Here is the target, an HMA domain-containing protein from Flavobacteriaceae: MKAIAQLDHLKSDEDKRIITRNLSRILNVRILDIDLENQIIFFLYANPLTFQQVKQELWRIGYPIKFCKYPTAQNPYVHHHVTDNYEVA

And here is the starting design, a 74-residue minibinder: SNAEDFSEEEFEGMPPYLVAFLLMKWIMEGASPAQRRRRKARVRRMRDRYRKSQPELADYLEDVLRDIDAIDAQ

Predicted structure:
Amino acid sequence: MKAIAQLDHLKSDEDKRIITRNLSRILNVRILDIDLENQIIFFLYANPLTFQQVKQELWRIGYPIKFCKYPTAQNPYVHHHVTDNYEVA
Amino acid sequence: SNAEDFSEEEFEGMPPYLVAFLLMKWIMEGASPAQRRRRKARVRRMRDRYRKSQPELADYLEDVLRDIDAIDAQ
């Protein structure tokens, strides 16, 4: 599955290295591209749980997702307290 | 009409996946359903115009239009 996301605070090659290092620890994720000018990451992920792990990790390391495009198939509900992203209504 | 908010030259040199993503964001930022429909129509015309010369871009734009339709159906 492919995802494209605009991230906060993605400004420099150092940010790119931090993101690459931390996301490399998540199984079944592959970064395809990081575009600094537009603050975009393009990556592959195996399943909806893996996507939630990427989202949580990006938030944890200071690069939260602002806007994201991924397959329109609805993700199965996954228990959200696996993530520390606030799901405030 | 004068409904165009960007020049396609702004996308020169960009990879097709990025062009499609920026256009999806632009459509979704439409303030009204009518503005979103007009923005979708422009992107649809781009897809059709690029089908022969830039088929990868056209494919990404088609995927964007399908995703937006699915979001709108929620």

The site lies mainly on the target's strands, where nonpolar Ile4, Ile40, Phe42 and Phe67 sit among polar residues such as Gln6, Asp33, Asp35 and Lys69. A target loop running from Tyr70 through Tyr77 lies alongside. The binder starts with its first helix against the strands and its third helix touching target Lys69.

Every structure and every change in binding that we discuss comes from computer modelling, with nothing measured. Each trial alters the best design so far, which we call the template.

## Trial 1: E12R

We begin in a binder loop, where Glu12 has no lasting contact with the target. E12R reverses its charge. The predicted effect is positive, and we carry Arg12 forward.

The arginine makes no steady contact either. Elsewhere, binder Met24 and Met28 reach target Pro76, and Met28 also meets Tyr77, while binder Leu18 leaves target Asn38. Any benefit seems to be indirect.

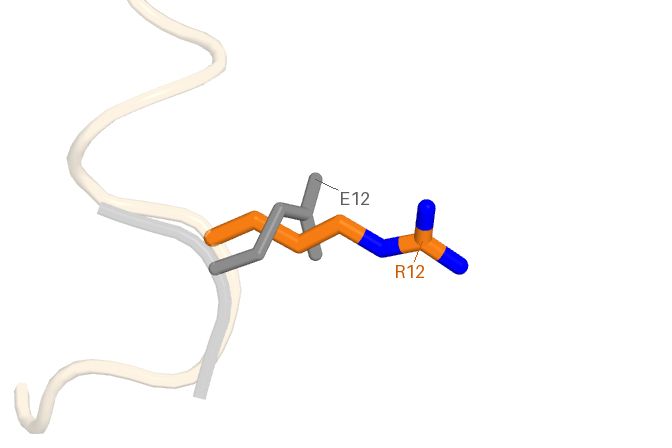
E12R, with no target residue near enough to draw; in these close-ups the old side chain is gray, the new one orange and target residues blue. Here and below, any dashes link polar atoms that lie close in one sampled model; only those that persist from model to model count as bonds in the text.

## Trial 2: M24F

Met24, on the first helix, rests against target Phe67, Lys69 and Pro76. M24F makes this flexible side chain aromatic. Predicted affinity is essentially unchanged, so the template stays.

The ring keeps Phe67 and Lys69 but misses Pro76. The binder also shifts, giving up other contacts with the target loop, which may cancel whatever the ring offers.

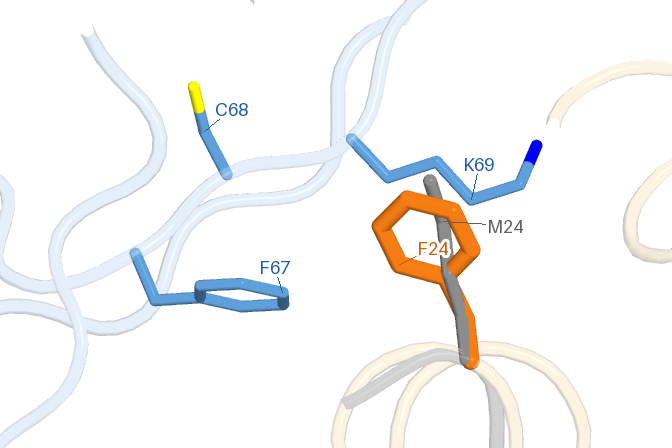
M24F beside target Phe67, Cys68 and Lys69, with the old binder laid onto the new pose.

## Trial 3: K25E

Next door, binder Lys25 hydrogen-bonds to target Gln6 and lies against Phe67. K25E is predicted to weaken binding greatly.

The model cannot place this variant reliably, so we have no new contacts to read. Glutamate is shorter, oppositely charged and unable to donate a hydrogen bond, any of which could matter.

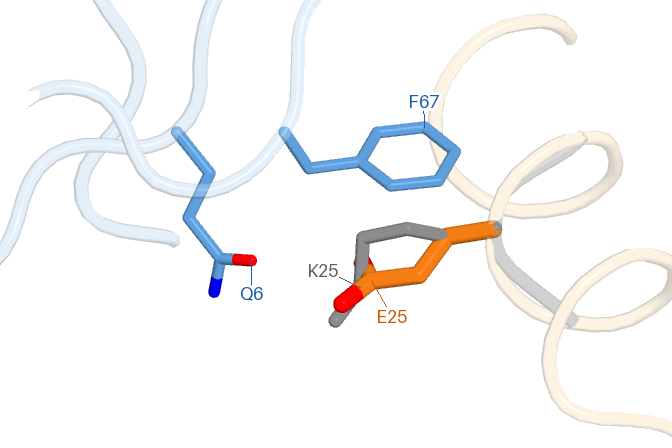
K25E laid onto the earlier pose, near target Gln6 and Phe67.

## Trial 4: F21Y

Binder Phe21 sits in the middle of the site, among target Ile4, Ala5, Gln6, Ile40, Phe67 and Lys69. F21Y adds just a hydroxyl. The variant ranks far worse.

No dependable binding arrangement emerges. The pocket probably lacks either room or a hydrogen-bond partner for the hydroxyl.

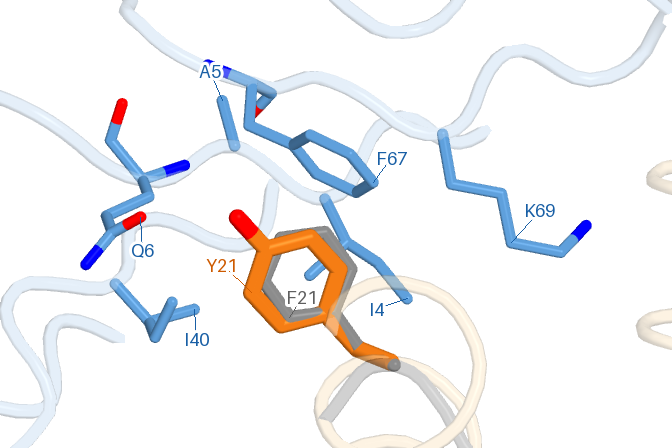
F21Y laid onto the earlier pose, among target Ile4, Ala5, Gln6, Ile40, Phe67 and Lys69.

## Trial 5: I71L

On the third helix, Ile71 touches Ala73 and Gln74 of the target loop. I71L moves the side chain's branch point, and predicted affinity decreases.

The binder's placement becomes uncertain. Since leucine is similarly hydrophobic, shape may be what counts here.

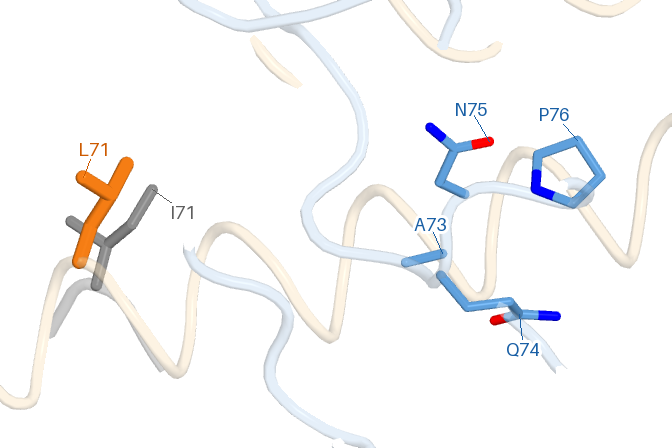
I71L near target Ala73, Gln74, Asn75 and Pro76.

## Trial 6: I71E

Now I71E puts a charge where the same isoleucine meets target Ala73 and Gln74. The predicted effect is strongly negative.

Again there is no trustworthy pose. A carboxylate is costly to strip of water, which could explain why it fares worse than leucine.

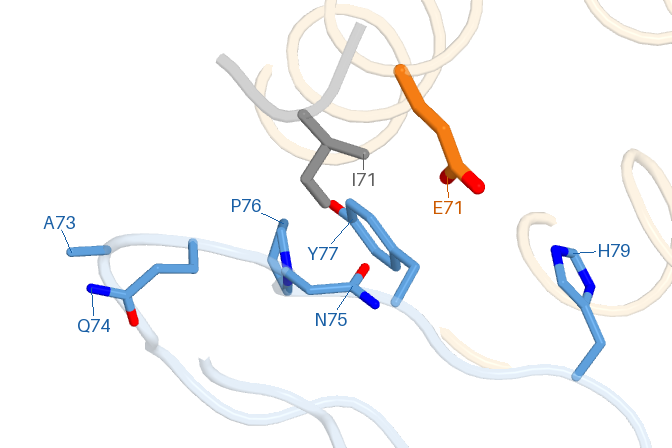
I71E beside the target loop, including Ala73, Gln74, Pro76 and Tyr77.

## Trial 7: Y60W

Tyr60, also on the third helix, makes no steady contact with the target. Y60W enlarges the aromatic group. This is predicted to strengthen binding, and Trp60 joins Arg12 in the template.

The indole reaches target Lys2, Ile4 and Phe42, although binder Met28 loses target Tyr77. The gain likely comes from covering nonpolar surface that tyrosine could not reach.

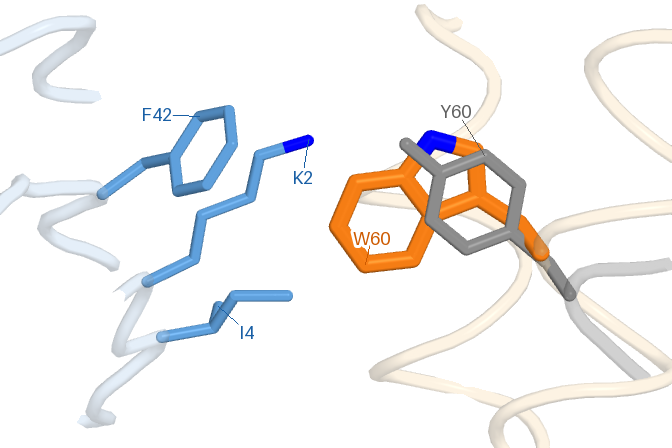
Y60W with target Lys2, Ile4 and Phe42.

## Trial 8: I71Q

In this template, binder Ile71 leans on target Pro76. I71Q makes the position polar but neutral. The design ranks worse.

Glutamine finds no stable partner, and a new hydrogen bond from binder Asp67 to the backbone of target Thr72 apparently cannot compensate. Together with leucine and glutamate, this suggests that the loop prefers isoleucine's particular nonpolar shape.

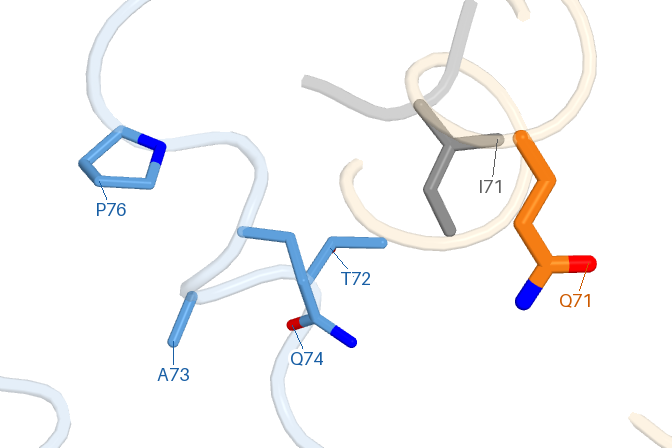
I71Q near target Thr72, Ala73, Gln74 and Pro76.

## Trial 9: L22D

Back on the first helix, Leu22 contacts target Asn38. L22D is expected to reduce affinity sharply.

The model no longer settles on a reliable complex. Aspartate favors helices less than leucine does, and its charge may be unwelcome on the side of the site that carries target Asp35.

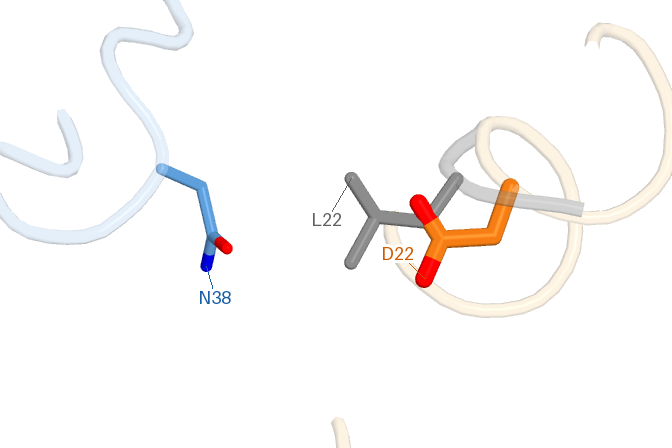
L22D next to target Asn38.

## Trial 10: K25G

K25G removes the binder side chain that hydrogen-bonds to target Gln6 and lies along Phe67. Predicted affinity decreases steeply.

The pose is unresolved, as it was with glutamate. An added negative charge cannot explain both results, so lysine's own contacts probably matter, though glycine may also loosen the helix.

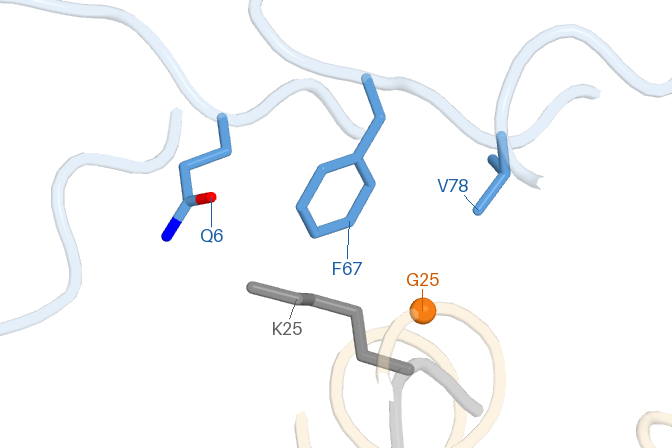
K25G near target Gln6, Phe67 and Val78.

## Trial 11: W60A

Binder Trp60 covers target Lys2, Ile4 and Phe42, and W60A trims it to a methyl group. The predicted effect is negative.

Alanine reaches none of them, and binder Tyr17 also loses its packing against target Asp33. This supports the idea that the indole's reach is what helps.

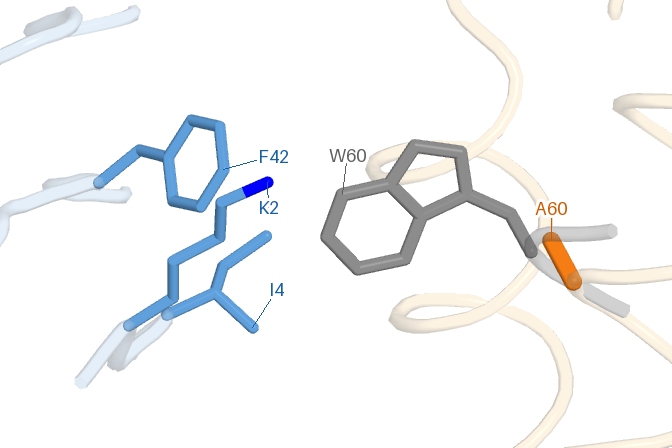
W60A with target Lys2, Ile4 and Phe42.

## Trial 12: Y17R

Tyr17, on the first helix, lies on target Ile4 and Phe42 and hydrogen-bonds to Asp33. With Y17R, the design ranks far worse.

We get no credible pose. Arginine could in principle pair with Asp33, but it is probably a poor replacement for a ring on that nonpolar surface.

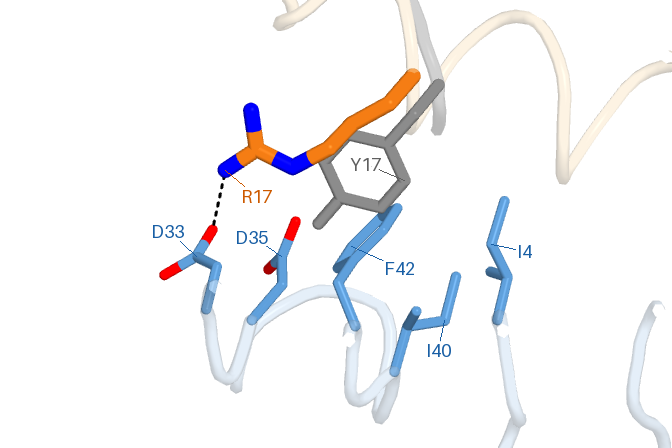
Y17R near target Ile4, Asp33, Asp35, Ile40 and Phe42.

## Trial 13: F21Y

F21Y returns, now with Trp60 present, and binder Phe21 still occupies the pocket between target Ile4, Ile40 and Phe67. The substitution is predicted to weaken binding severely.

The binder again has no clear placement. Extra packing at position 60 does not seem to make the hydroxyl acceptable.

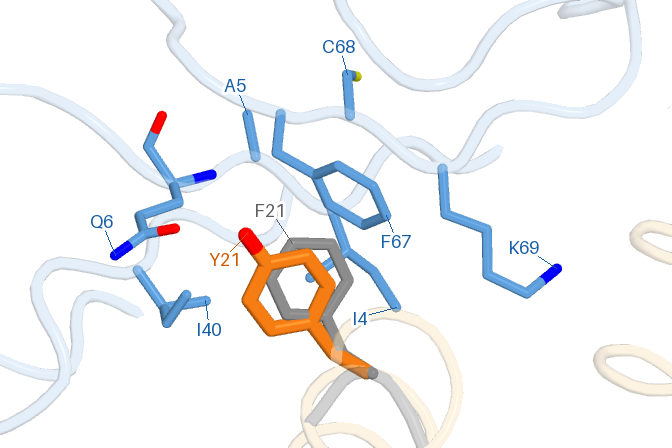
F21Y laid onto the earlier pose, with target neighbors including Ile4, Gln6, Ile40 and Phe67.

## Trial 14: M24F

We also revisit M24F, with binder Met24 still touching target Phe67, Lys69 and Pro76. Predicted affinity increases, and Phe24 enters the template.

The ring contacts Phe67 and Lys69, while binder Leu18 and Leu22 lose target Ile40 and Asn38, respectively. Those contacts alone do not explain the gain. Trp60 is the only sequence difference from the earlier attempt, so perhaps it steadies a pose in which the ring pays off.

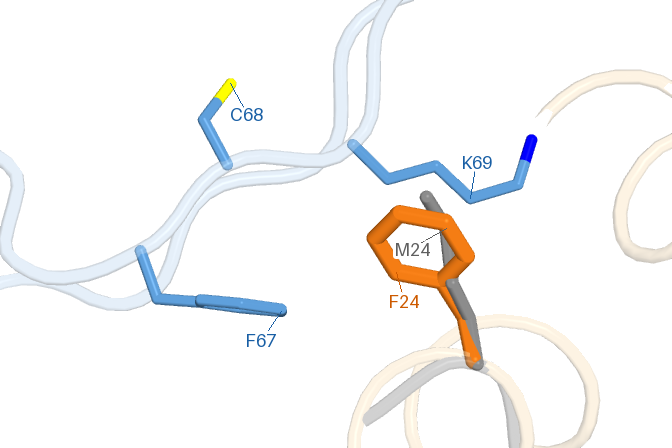
M24F beside target Phe67, Cys68 and Lys69, with the old binder laid onto the new pose.

## Trial 15: R66E+D67N

R66E+D67N changes neighbors on the third helix. Arg66 has no lasting target contact, whereas Asp67 forms a salt bridge with target Lys69. The pair is expected to enhance affinity, and we keep both.

Glu66 stays clear of the target. Asn67 gives up the salt bridge but remains against Lys69 and hydrogen-bonds to the backbone of target Thr72. Binder Leu18 and Leu22 regain their contacts, while Val64 leaves target Lys69. The backbone bond may help, but we cannot separate the two substitutions.

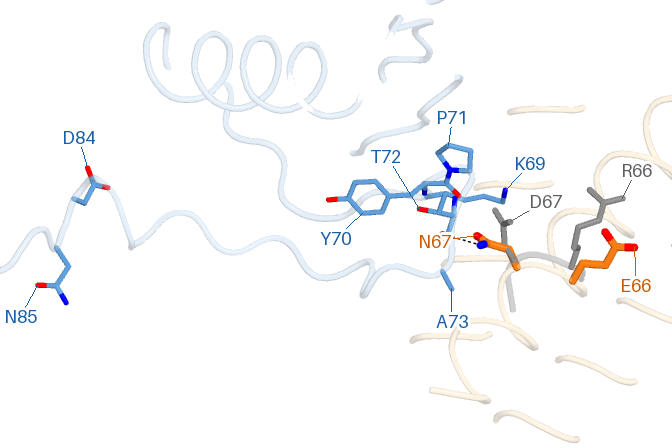
R66E+D67N near target residues including Lys69, Tyr70, Thr72 and Ala73.

## Trial 16: F21Y

On this new template, F21Y again alters the ring surrounded by target Ile4, Ala5, Gln6, Ile40, Phe67 and Lys69. The predicted effect is heavily negative.

The pose is once more uncertain. The same result on three templates points to a limit set by the pocket itself.

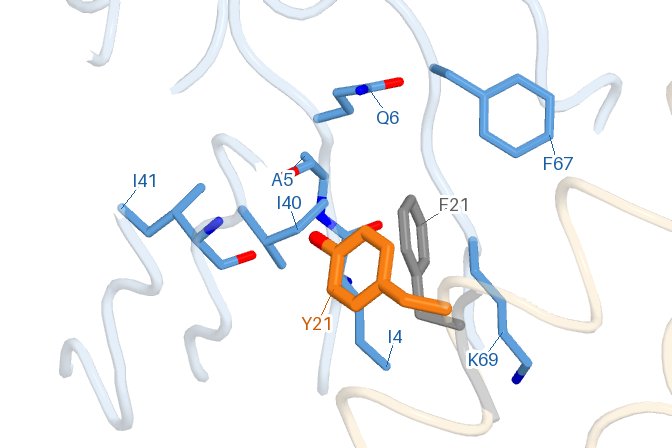
F21Y laid onto the earlier pose, among target residues including Ile4, Ile40, Phe67 and Lys69.

## Trial 17: M14L

Met14 lies in a binder loop, with no steady hold on the target. M14L ranks about the same, and we keep methionine.

Leucine makes no lasting contact either, as we might expect of a conservative swap outside the interface.

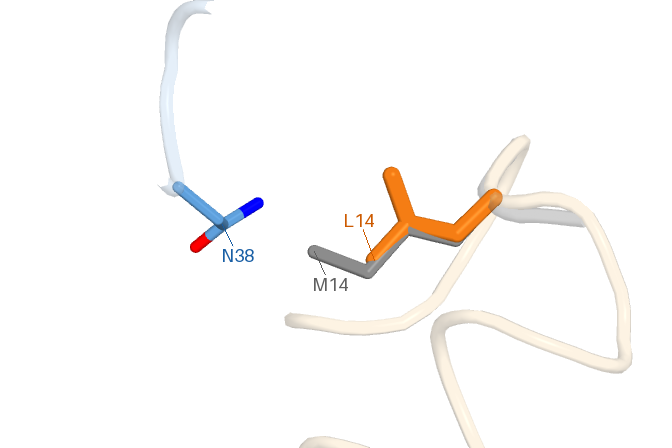
M14L with target Asn38 nearby.

## Trial 18: Y17W

Y17W enlarges the binder ring that covers target Ile4 and Phe42 and hydrogen-bonds to Asp33. It is expected to reduce affinity greatly.

No reliable arrangement is found. Like arginine, tryptophan lacks tyrosine's combination of a compact ring and a hydroxyl, which may be what this spot requires.

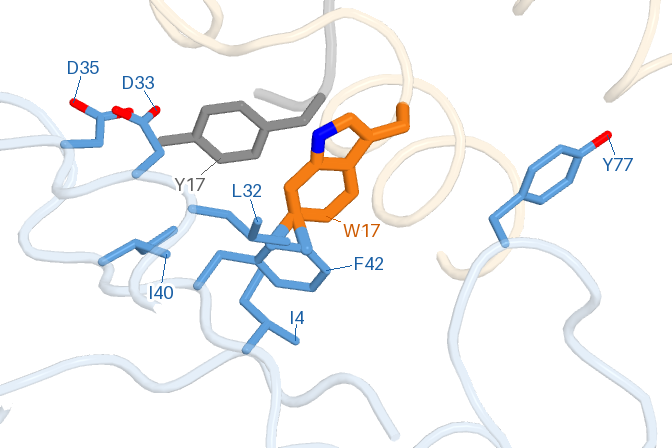
Y17W near target residues including Ile4, Asp33, Ile40 and Phe42.

## Trial 19: Q74L

The binder's terminal residue, Gln74, touches target Ala73 and hydrogen-bonds to its backbone. With Q74L, predicted affinity decreases by a wide margin.

Leucine holds no steady contact, and binder Asn67 comes away from target Lys69. The glutamine may tether the binder's end to the target loop through a bond that leucine's side chain cannot make.

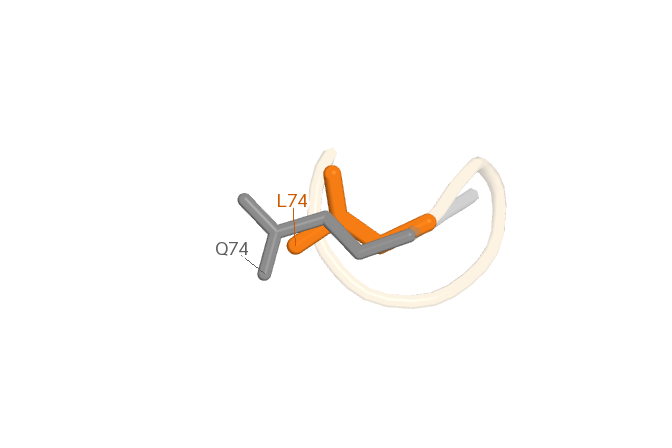
Q74L, with the old binder laid onto the new pose and no target residue near enough to draw.

## The final design

The best design comes from trial 15 and carries E12R+M24F+Y60W+R66E+D67N: SNAEDFSEEEFRGMPPYLVAFLLFKWIMEGASPAQRRRRKARVRRMRDRYRKSQPELADWLEDVLENIDAIDAQ

It ranks far better than the start, and its interface is predicted with confidence. In that model, binder Asp63 forms a salt bridge with target Lys69, and Phe24 also reaches target Pro76.

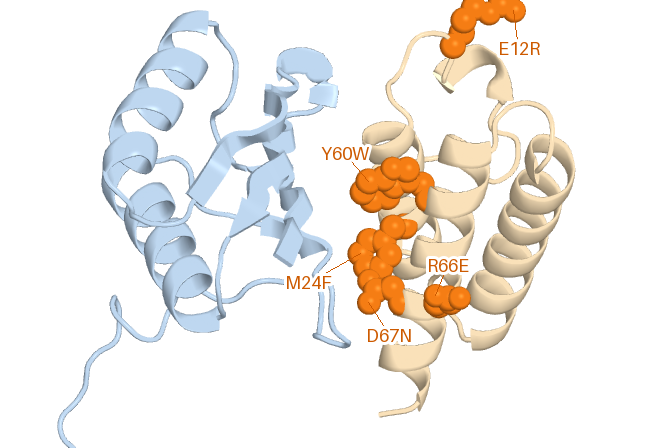
The final complex, with the target pale blue, the binder pale orange and the side chains that differ from the start as orange spheres.

So what does this target want? On the binder's first helix, the predictions favor Phe21 in the central pocket, Tyr17 spanning target Ile4, Phe42 and Asp33, Leu22 beside target Asn38, and Lys25 bonding to target Gln6. They also favor large aromatic groups around that core: Trp60 over target Ile4 and Phe42 and, once it is present, Phe24 against target Phe67.

Along the target loop, they favor nonpolar Ile71 and the backbone hydrogen bonds of binder Gln74 and Asn67, the latter tested only together with Glu66. Binder Arg12 is favored too, without direct contact.

The predictions argue against a hydroxyl at binder position 21, arginine or tryptophan at 17, acids at 22, 25 or 71, and stripping the side chains at 25 or 60. They also disfavor glutamine at 71 and leucine at 71 or 74, so hydrophobicity alone is a poor guide to what this surface accepts.